Researcher: The target is a bacterial HicB-like antitoxin domain-containing protein: MKDKYIIDNLPKEYVLNEPLIVTVEHSSKDDFIACFYDVNIYGYGDTISEALDDLKELMIDQLEFLLKEKEQVILGLTPQKQLDVLCRHIRKRSVS

The starting nanobody, numbered sequentially along the chain, is: QVQLVESGGGLVQAGGSLRLSCAASGFTFSKAQTYWYRQAPGKEREWVAAIAGPGGNPEYADSVKGRFTISRDNAKNTVYLQMNSLKPEDTAVYYCYVLRKGPYWGQGTQVTVSA

Computed backbone of the complex, before any changes:
């Protein structure tokens, strides 16, 4: 069973440019997978909320890794696409 | 504690095949995004293949597409890279990289392809 959910916040200093629609899949009663298919990143949890939170953390972890990696090497096609998509959705919160 | 151990490297003639393994302890591959990278002497590290998600959605660099296959055996908690039709330019140290609560790298396994 697949259902659509909205992410509207991110951890750390990061925010979304627009609310993001993701898919949550049930693999069993207490086993949920939050899917951001565009970047092939998946969060897991025993509840929908846990799976969504896990997805948020992994999105930020991969964004930070890719930003650092591109400073040292030319990214391959798939990692570059991940970075482009993540950067289109995510920005750092403004500091006042 | 997460540990990744790559194995299966070695010396092979061009046109041959090798299967690399990345065995994990301290986490489950079925819930991780796993990547193979390689680095040849004097060159930058490059991405080779990825596997993620419940269906194992594999992806490949253009240079290896059609020759390499990434797969995941959840029962053995192991990710594989099947390398067919090997070329001398595939010579490199191959690393597995896992994204699960932070990045984890193995120590690498050497693949050498002779002409």
């Amino acid at each position: 069973m697949k259902d659509k959910y909205i992410i509207d916040n991110l951890p750390k200093e990061y925010v979304l440019n627009e609310p993001l629609i993701v898919t949550v899949e049930h693999s069993s009663k207490d086993d949920f997978i939050a899917c951001f298919y565009d970047v092939n990143i998946y969060g897991y949890g025993d509840t929908i909320s846990e799976a969504l939170d896990d997805l948020k953390e992994l999105m930020i972890d991969q964004l930070e890794f890719l930003l650092k990696e591109k400073e040292q090497v030319i990214l391959g096609l798939t990692p570059q696409k991940q970075l482009d998509v993540l950067c289109r959705h995510i920005r750092k919160r403004s500091v006042s | 504690q997460v540990q990744l151990v790559e194995s299966g490297g070695g010396l092979v003639q061009a046109g041959g095949s090798l299967r690399l393994s990345c065995a994990a302890s301290g986490f489950t591959f079925s819930k991780a995004q796993t990547y193979w990278y390689r680095q040849a002497p004097g060159k930058e590290r490059e991405w080779v293949a990825a596997i993620a998600g419940p269906g194992g959605n594999p992806e490949y660099a253009d240079s290896v597409k059609g020759r390499f296959t990434i797969s995941r055996d959840n029962a053995k908690n192991t990710v594989y890279l099947q390398m067919n039709s090997l070329k001398p330019e595939d010579t490199a140290v191959y690393y597995c990289y896992v994204l699960r609560k932070g990045p984890y790298w193995g120590q690498g396994t050497q693949v050498t392809v002779s002409a």

Modeller: The structures and binding effects are all computed estimates, which experiments would have to confirm.

Researcher: After Leu99Met in CDR3, is the binder predicted to attach better?

Modeller: No, about as before, so leucine stays. Leu99 rests against Asp61 and Gln62 on a target helix. Methionine, also nonpolar but more flexible, keeps Asp61 and trades Gln62 for Phe65, apparently an even exchange.

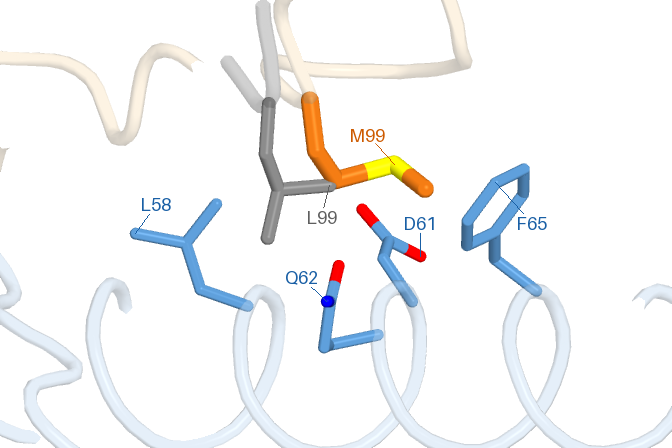
Leu99Met with target Leu58, Asp61, Gln62 and Phe65, showing the old side chain in gray, the new in orange and the target in blue. These views use one predicted model apiece and draw its polar contacts as dashes; the discussion ignores those that don't recur across predictions.

Researcher: Does the Ala52Phe mutant, in CDR2, outperform the parent sequence?

Modeller: Yes, it is predicted to, and it becomes the parent sequence. Alanine touches target Tyr42, whereas phenylalanine reaches Asn40 and Thr78. Binder Gln33, Trp47 and Glu59 also gain contact with target Tyr42, Gly76 and Thr78, respectively. The ring probably fills space that a methyl group leaves empty.

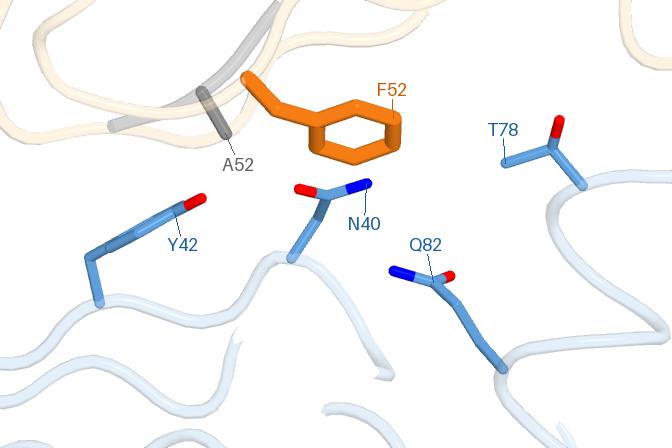
Ala52Phe with target Asn40, Tyr42, Thr78 and Gln82.

Researcher: Is Gly55Glu, also in CDR2, predicted to strengthen binding?

Modeller: No, it appears comparable and is not kept. Neither residue has a lasting contact with the target, which may be why the added charge is tolerated. Nearby, binder Glu59 gains a hydrogen bond to target Asn40, while binder Gln33 leaves target Tyr42.

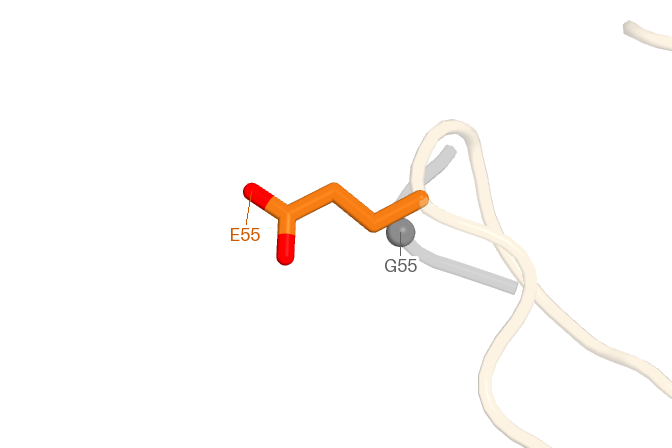
Gly55Glu, with no target residue close enough to be drawn.

Researcher: Does the binder attach better with Gln33Arg in CDR1 and Lys101Arg in CDR3?

Modeller: No, it is predicted to attach far less well. In the parent sequence, Gln33 lies against target strand residues Ile41 and Tyr42, and Lys101 forms a salt bridge with target Asp54. The mutant cannot be placed reliably, so its contacts are unknown. Arginine may crowd position 33, but either swap could be responsible.

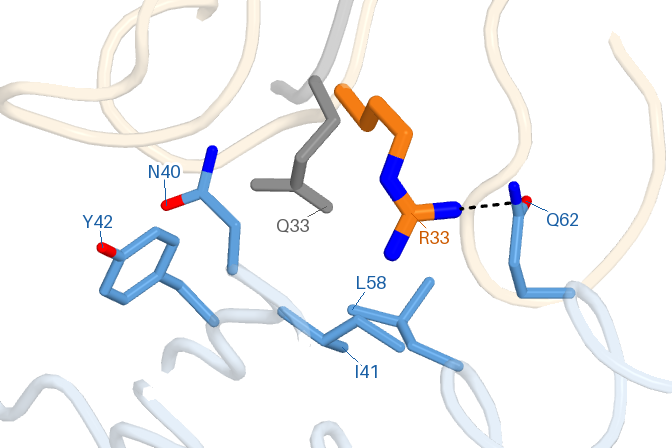
Gln33Arg with target Asn40, Ile41 and Tyr42.

Researcher: Does Arg100Phe, in CDR3, outperform the parent sequence?

Modeller: No, they are predicted to perform alike, so arginine stays. Phenylalanine gives up arginine's salt bridge to target Asp54 but still lies against target Tyr44. Binder Lys31 and Lys101 gain hydrogen bonds to that tyrosine, which may offset the loss.

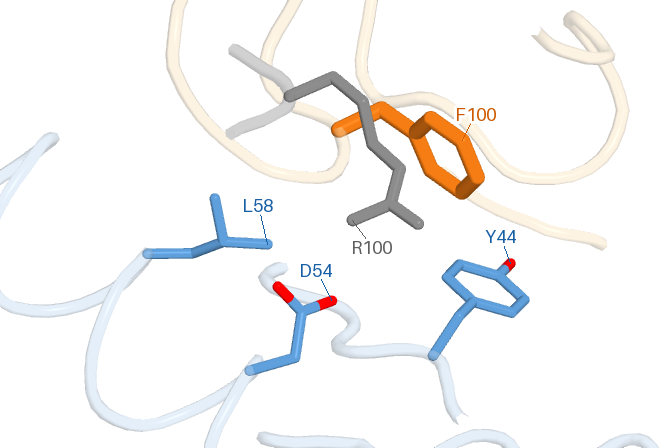
Arg100Phe with target Tyr44, Asp54 and Leu58.

Researcher: Is the Leu99Tyr mutant predicted to bind more strongly?

Modeller: No, it appears to bind more weakly. Leucine now sits against target Leu58 and Gln62. Tyrosine adds hydrogen bonding to the backbone at target Asp61 and Gln62, but loses Leu58, and binder Tyr97 loses its hydrogen bond to Gln62. The rigid ring may displace neighbours that leucine and methionine accommodate.

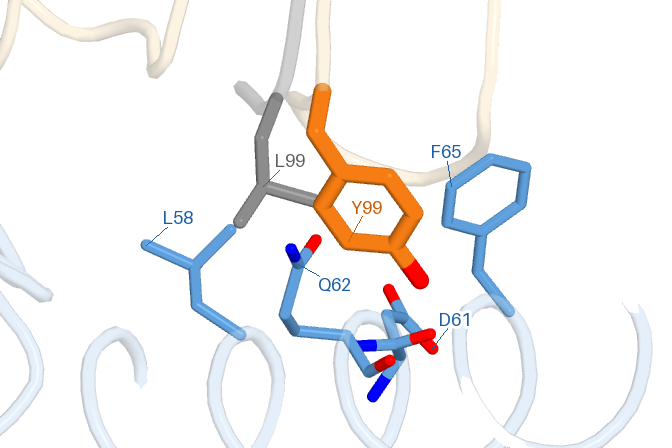
Leu99Tyr with target Leu58, Asp61, Gln62 and Phe65.

Researcher: Do Tyr35Arg in CDR1 and Leu99Ile improve attachment?

Modeller: No, the predicted attachment is much poorer. Arginine preserves tyrosine's hydrogen bonds to target Gln62 and Gln82, while isoleucine keeps Gln62 but loses Leu58. Binder Phe52 also leaves target Thr78, and binder Tyr97 loses its bond to Gln62. Shape seems to matter beyond hydrogen bonding, though the blame cannot be divided.

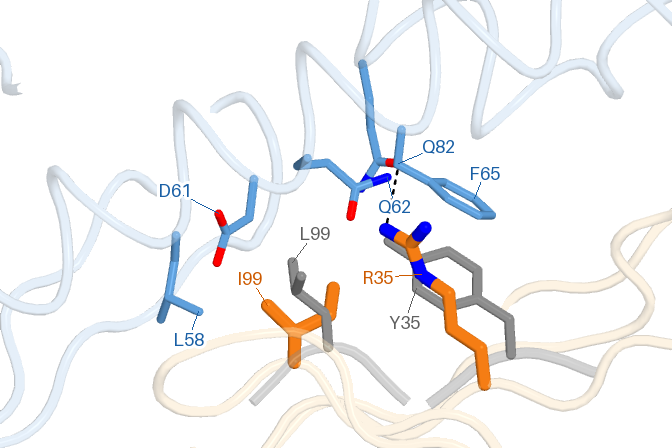
Tyr35Arg and Leu99Ile with target Leu58, Gln62 and Gln82.

Researcher: Does Gln33His with Arg100Trp outperform the parent sequence?

Modeller: No, it is predicted to underperform badly. Rings replace the glutamine beside target Ile41 and Tyr42 and the arginine that reaches Tyr44 and Asp54, and no dependable binding arrangement emerges. Phenylalanine is tolerated at 100, so losing that salt bridge is an unlikely explanation. Histidine's shape or tryptophan's bulk could be the trouble.

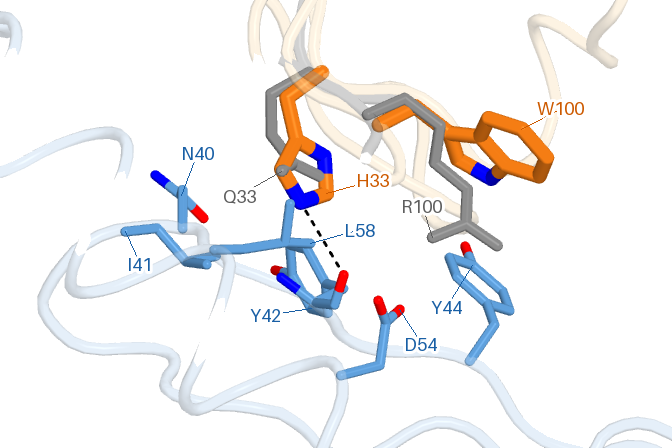
Gln33His and Arg100Trp with target Ile41, Tyr42, Tyr44 and Asp54.

Researcher: Are Lys31Leu in CDR1 and Phe52Leu predicted to strengthen binding?

Modeller: No, binding appears weaker. Leu31 touches target Tyr44 just as lysine does. Leu52 keeps target Asn40 but falls short of Thr78, and binder Arg100 leaves Tyr44. The reduced reach at 52 is a plausible cause, although the lost charge at 31 may also count.

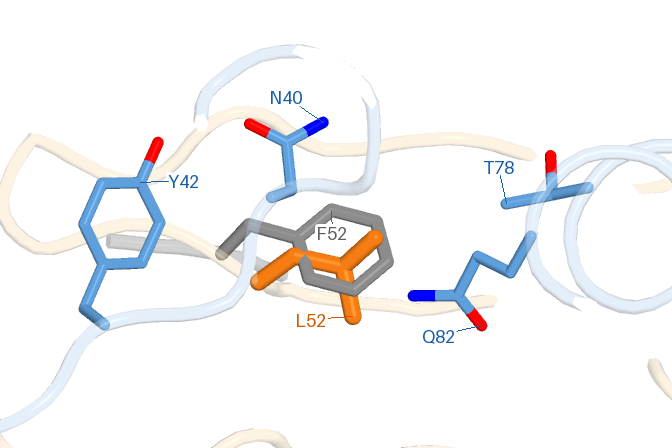
Phe52Leu with target Asn40, Tyr42, Thr78 and Gln82.

Researcher: Does the binder attach better after Gly53Ile in CDR2 and Gly102Tyr in CDR3?

Modeller: No, far less well, by prediction. Gly53 only grazes target Tyr42, and Gly102 skims Leu58 and Asp61. Isoleucine makes fuller contact with Tyr42, while tyrosine merely brushes Asp61. Meanwhile, binder Phe52, Pro54 and Lys101 lose their hold on target Thr78, Ile33 and Asp54, respectively. One or both glycines may permit a loop shape that bulkier residues disturb.

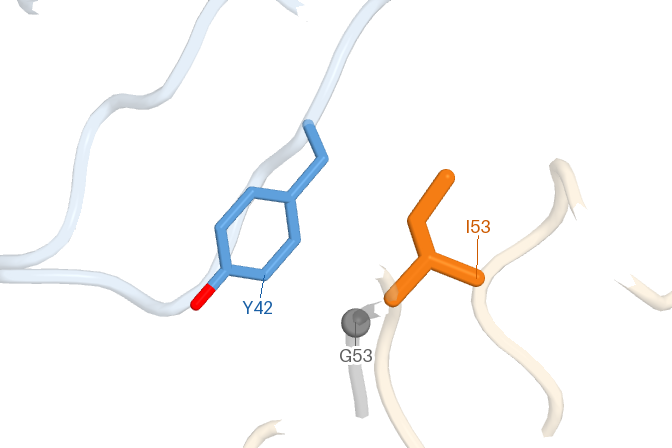
Gly53Ile with target Tyr42.

Researcher: Does Gln33Ser with Phe52Leu outperform the parent sequence?

Modeller: No, it underperforms in the prediction. Serine exchanges glutamine's contacts with target Ile41 and Tyr42 for a hydrogen bond to the Asn40 backbone. Leu52 again misses target Thr78, and binder Tyr35 loses its bond to target Gln62. Suspicion of Leu52 grows, but serine's own effect is unresolved.

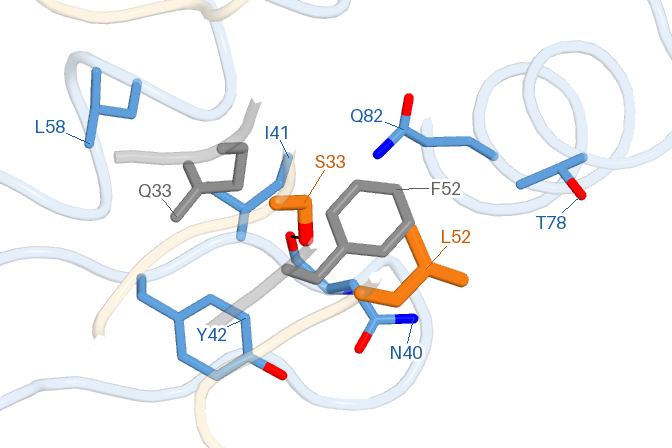
Gln33Ser and Phe52Leu with target Asn40, Ile41, Tyr42 and Thr78.

Researcher: Is Tyr35Gln with Phe52Leu predicted to bind more strongly?

Modeller: No, far more weakly, and its position on the target is too uncertain to read contacts from. The swaps remove the tyrosine bonded to target Gln62 and Gln82 and the ring spanning Asn40 and Thr78. The drop exceeds that of the other Leu52 mutants, suggesting that glutamine, though polar, cannot stand in for Tyr35.

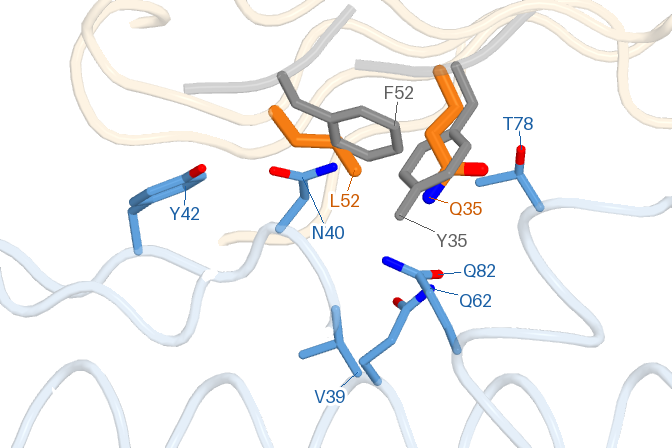
Tyr35Gln and Phe52Leu with target Asn40, Gln62, Thr78 and Gln82.

Researcher: Does Glu59Gly, in CDR2, improve attachment?

Modeller: No, the binder is expected to attach less well. Glutamate leans on target Thr78 and hydrogen bonds to it, while glycine hardly reaches it. Binder Leu99 and Arg100 also leave target Leu58 and Tyr44. This single swap suggests that holding Thr78 helps seat the wider interface.

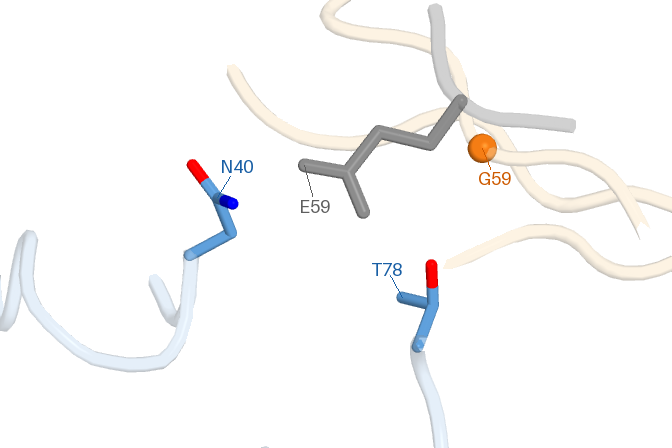
Glu59Gly with target Asn40 and Thr78.

Researcher: Does Ser30Phe with Gln33Lys, both in CDR1, outperform the parent sequence?

Modeller: No, it is predicted to fall far behind, with no trustworthy placement. In the parent sequence, Ser30 bonds through its backbone to target Tyr44, and Gln33 meets Ile41 and Tyr42. Arginine, histidine and lysine at 33 all accompany this loss of placement, hinting at limited room, but each comes with another swap.

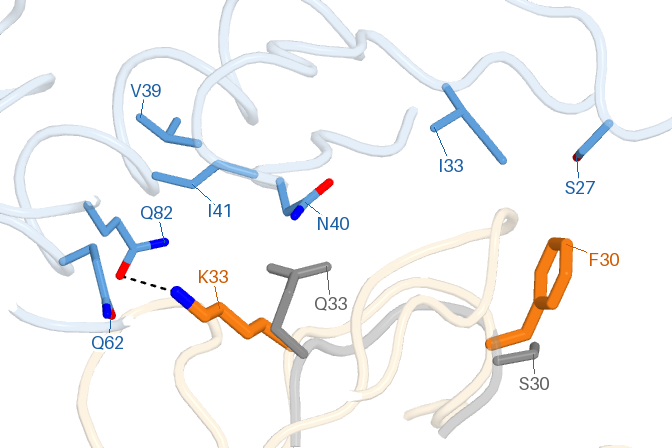
Ser30Phe and Gln33Lys with target Ser27, Ile33, Asn40 and Ile41.

Researcher: Is Gln33Ser with Arg100Phe predicted to bind more strongly?

Modeller: Yes, it appears to, and both swaps enter the parent sequence. Serine again trades target Ile41 and Tyr42 for a hydrogen bond to the Asn40 backbone, and Phe100 keeps Tyr44 without the Asp54 salt bridge. Binder Leu99 now reaches target Ile41, perhaps using room that glutamine vacates. Since Arg100Phe alone is neutral, serine probably contributes, at least with phenylalanines at 52 and 100.

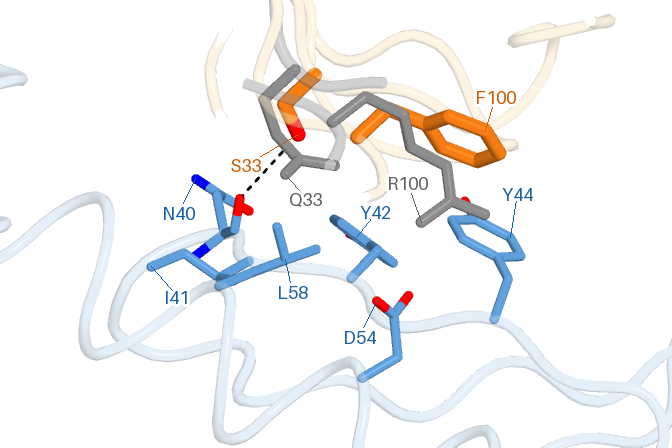
Gln33Ser and Arg100Phe with target Asn40, Ile41, Tyr44 and Asp54.

Researcher: Does the binder attach better with Pro54Met in CDR2 and Tyr97Ser in CDR3?

Modeller: No, it is predicted to attach less well. Methionine keeps proline's contacts with target Ile33 and Tyr42 and adds Tyr37. Serine, however, loses tyrosine's hydrogen bond to target Gln62 and its contact with Phe65, and binder Tyr35 also lets go of Gln62. Losing Tyr97 seems the likelier cause, though proline's rigidity could matter too.

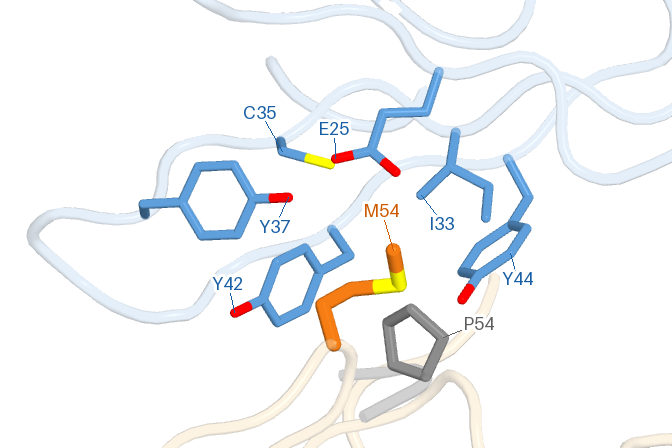
Pro54Met with target Ile33, Tyr37 and Tyr42.

Researcher: Does Gly55Glu with Pro103Gln, in CDR3, outperform the parent sequence?

Modeller: Yes, it is predicted to, and both swaps are kept. Proline only rests against target Asp61, whereas glutamine also hydrogen bonds to its backbone. Glu55 just brushes target Lys2, where glycine has no lasting contact. Gly55Glu is neutral on an earlier parent sequence, so Gln103 is the likelier contributor, though it is never tested alone.

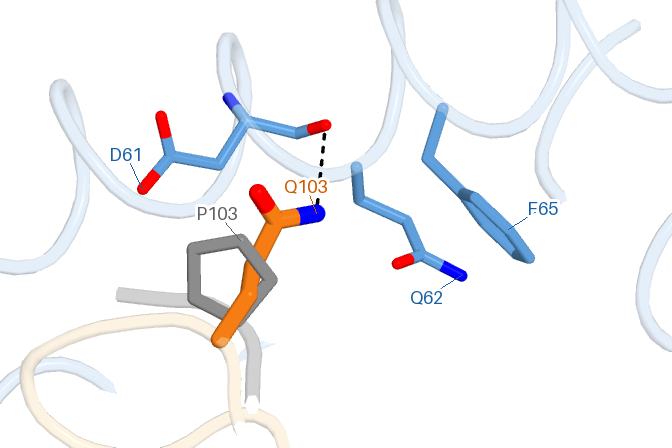
Pro103Gln with target Asp61, Gln62 and Phe65.

Researcher: Which design is best overall?

Modeller: The one carrying Gln33Ser, Ala52Phe, Gly55Glu, Arg100Phe and Pro103Gln. It has a confidently modelled interface and is predicted to bind far better than the start: QVQLVESGGGLVQAGGSLRLSCAASGFTFSKASTYWYRQAPGKEREWVAAIFGPEGNPEYADSVKGRFTISRDNAKNTVYLQMNSLKPEDTAVYYCYVLFKGQYWGQGTQVTVSA

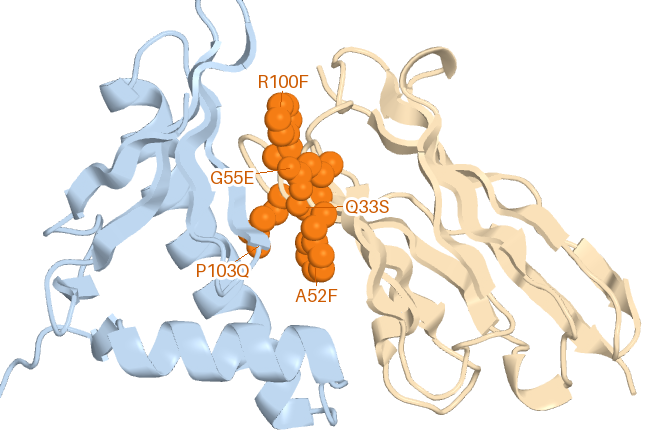
The whole final complex, with the target in pale blue, the binder in pale orange and side chains that differ from the start as orange spheres.

Researcher: What does this target want from a binder?

Modeller: The predictions favor aromatic rings supported by well-placed hydrogen bonds. Around target Thr78, that means binder Phe52, which also reaches Asn40, together with Glu59 and framework Trp47. On the target's helices, they favor Tyr35 bonding to Gln82, Tyr97 meeting Gln62 and Phe65, a nonpolar side chain such as Leu99 beside Leu58, and probably Gln103 at Asp61. Framework Tyr37 and Trp105 also cover target Phe65, and Arg45 pairs with target Glu69, though these go untested.

Along the target's strands, binder Pro54 covers Tyr42, while Lys31, Phe100 and Lys101 gather around Tyr44. A small serine at binder position 33 seems to suit this arrangement, although its hydrogen bond is not evident in the final model. The salt bridge from binder position 100 appears dispensable.

The predictions argue against tyrosine at binder position 99 and glycine at 59. More tentatively, because the evidence comes from paired swaps, they argue against shrinking Phe52, replacing Tyr35 or Tyr97, putting large or basic residues at 33, and adding bulk at Gly53 and Gly102.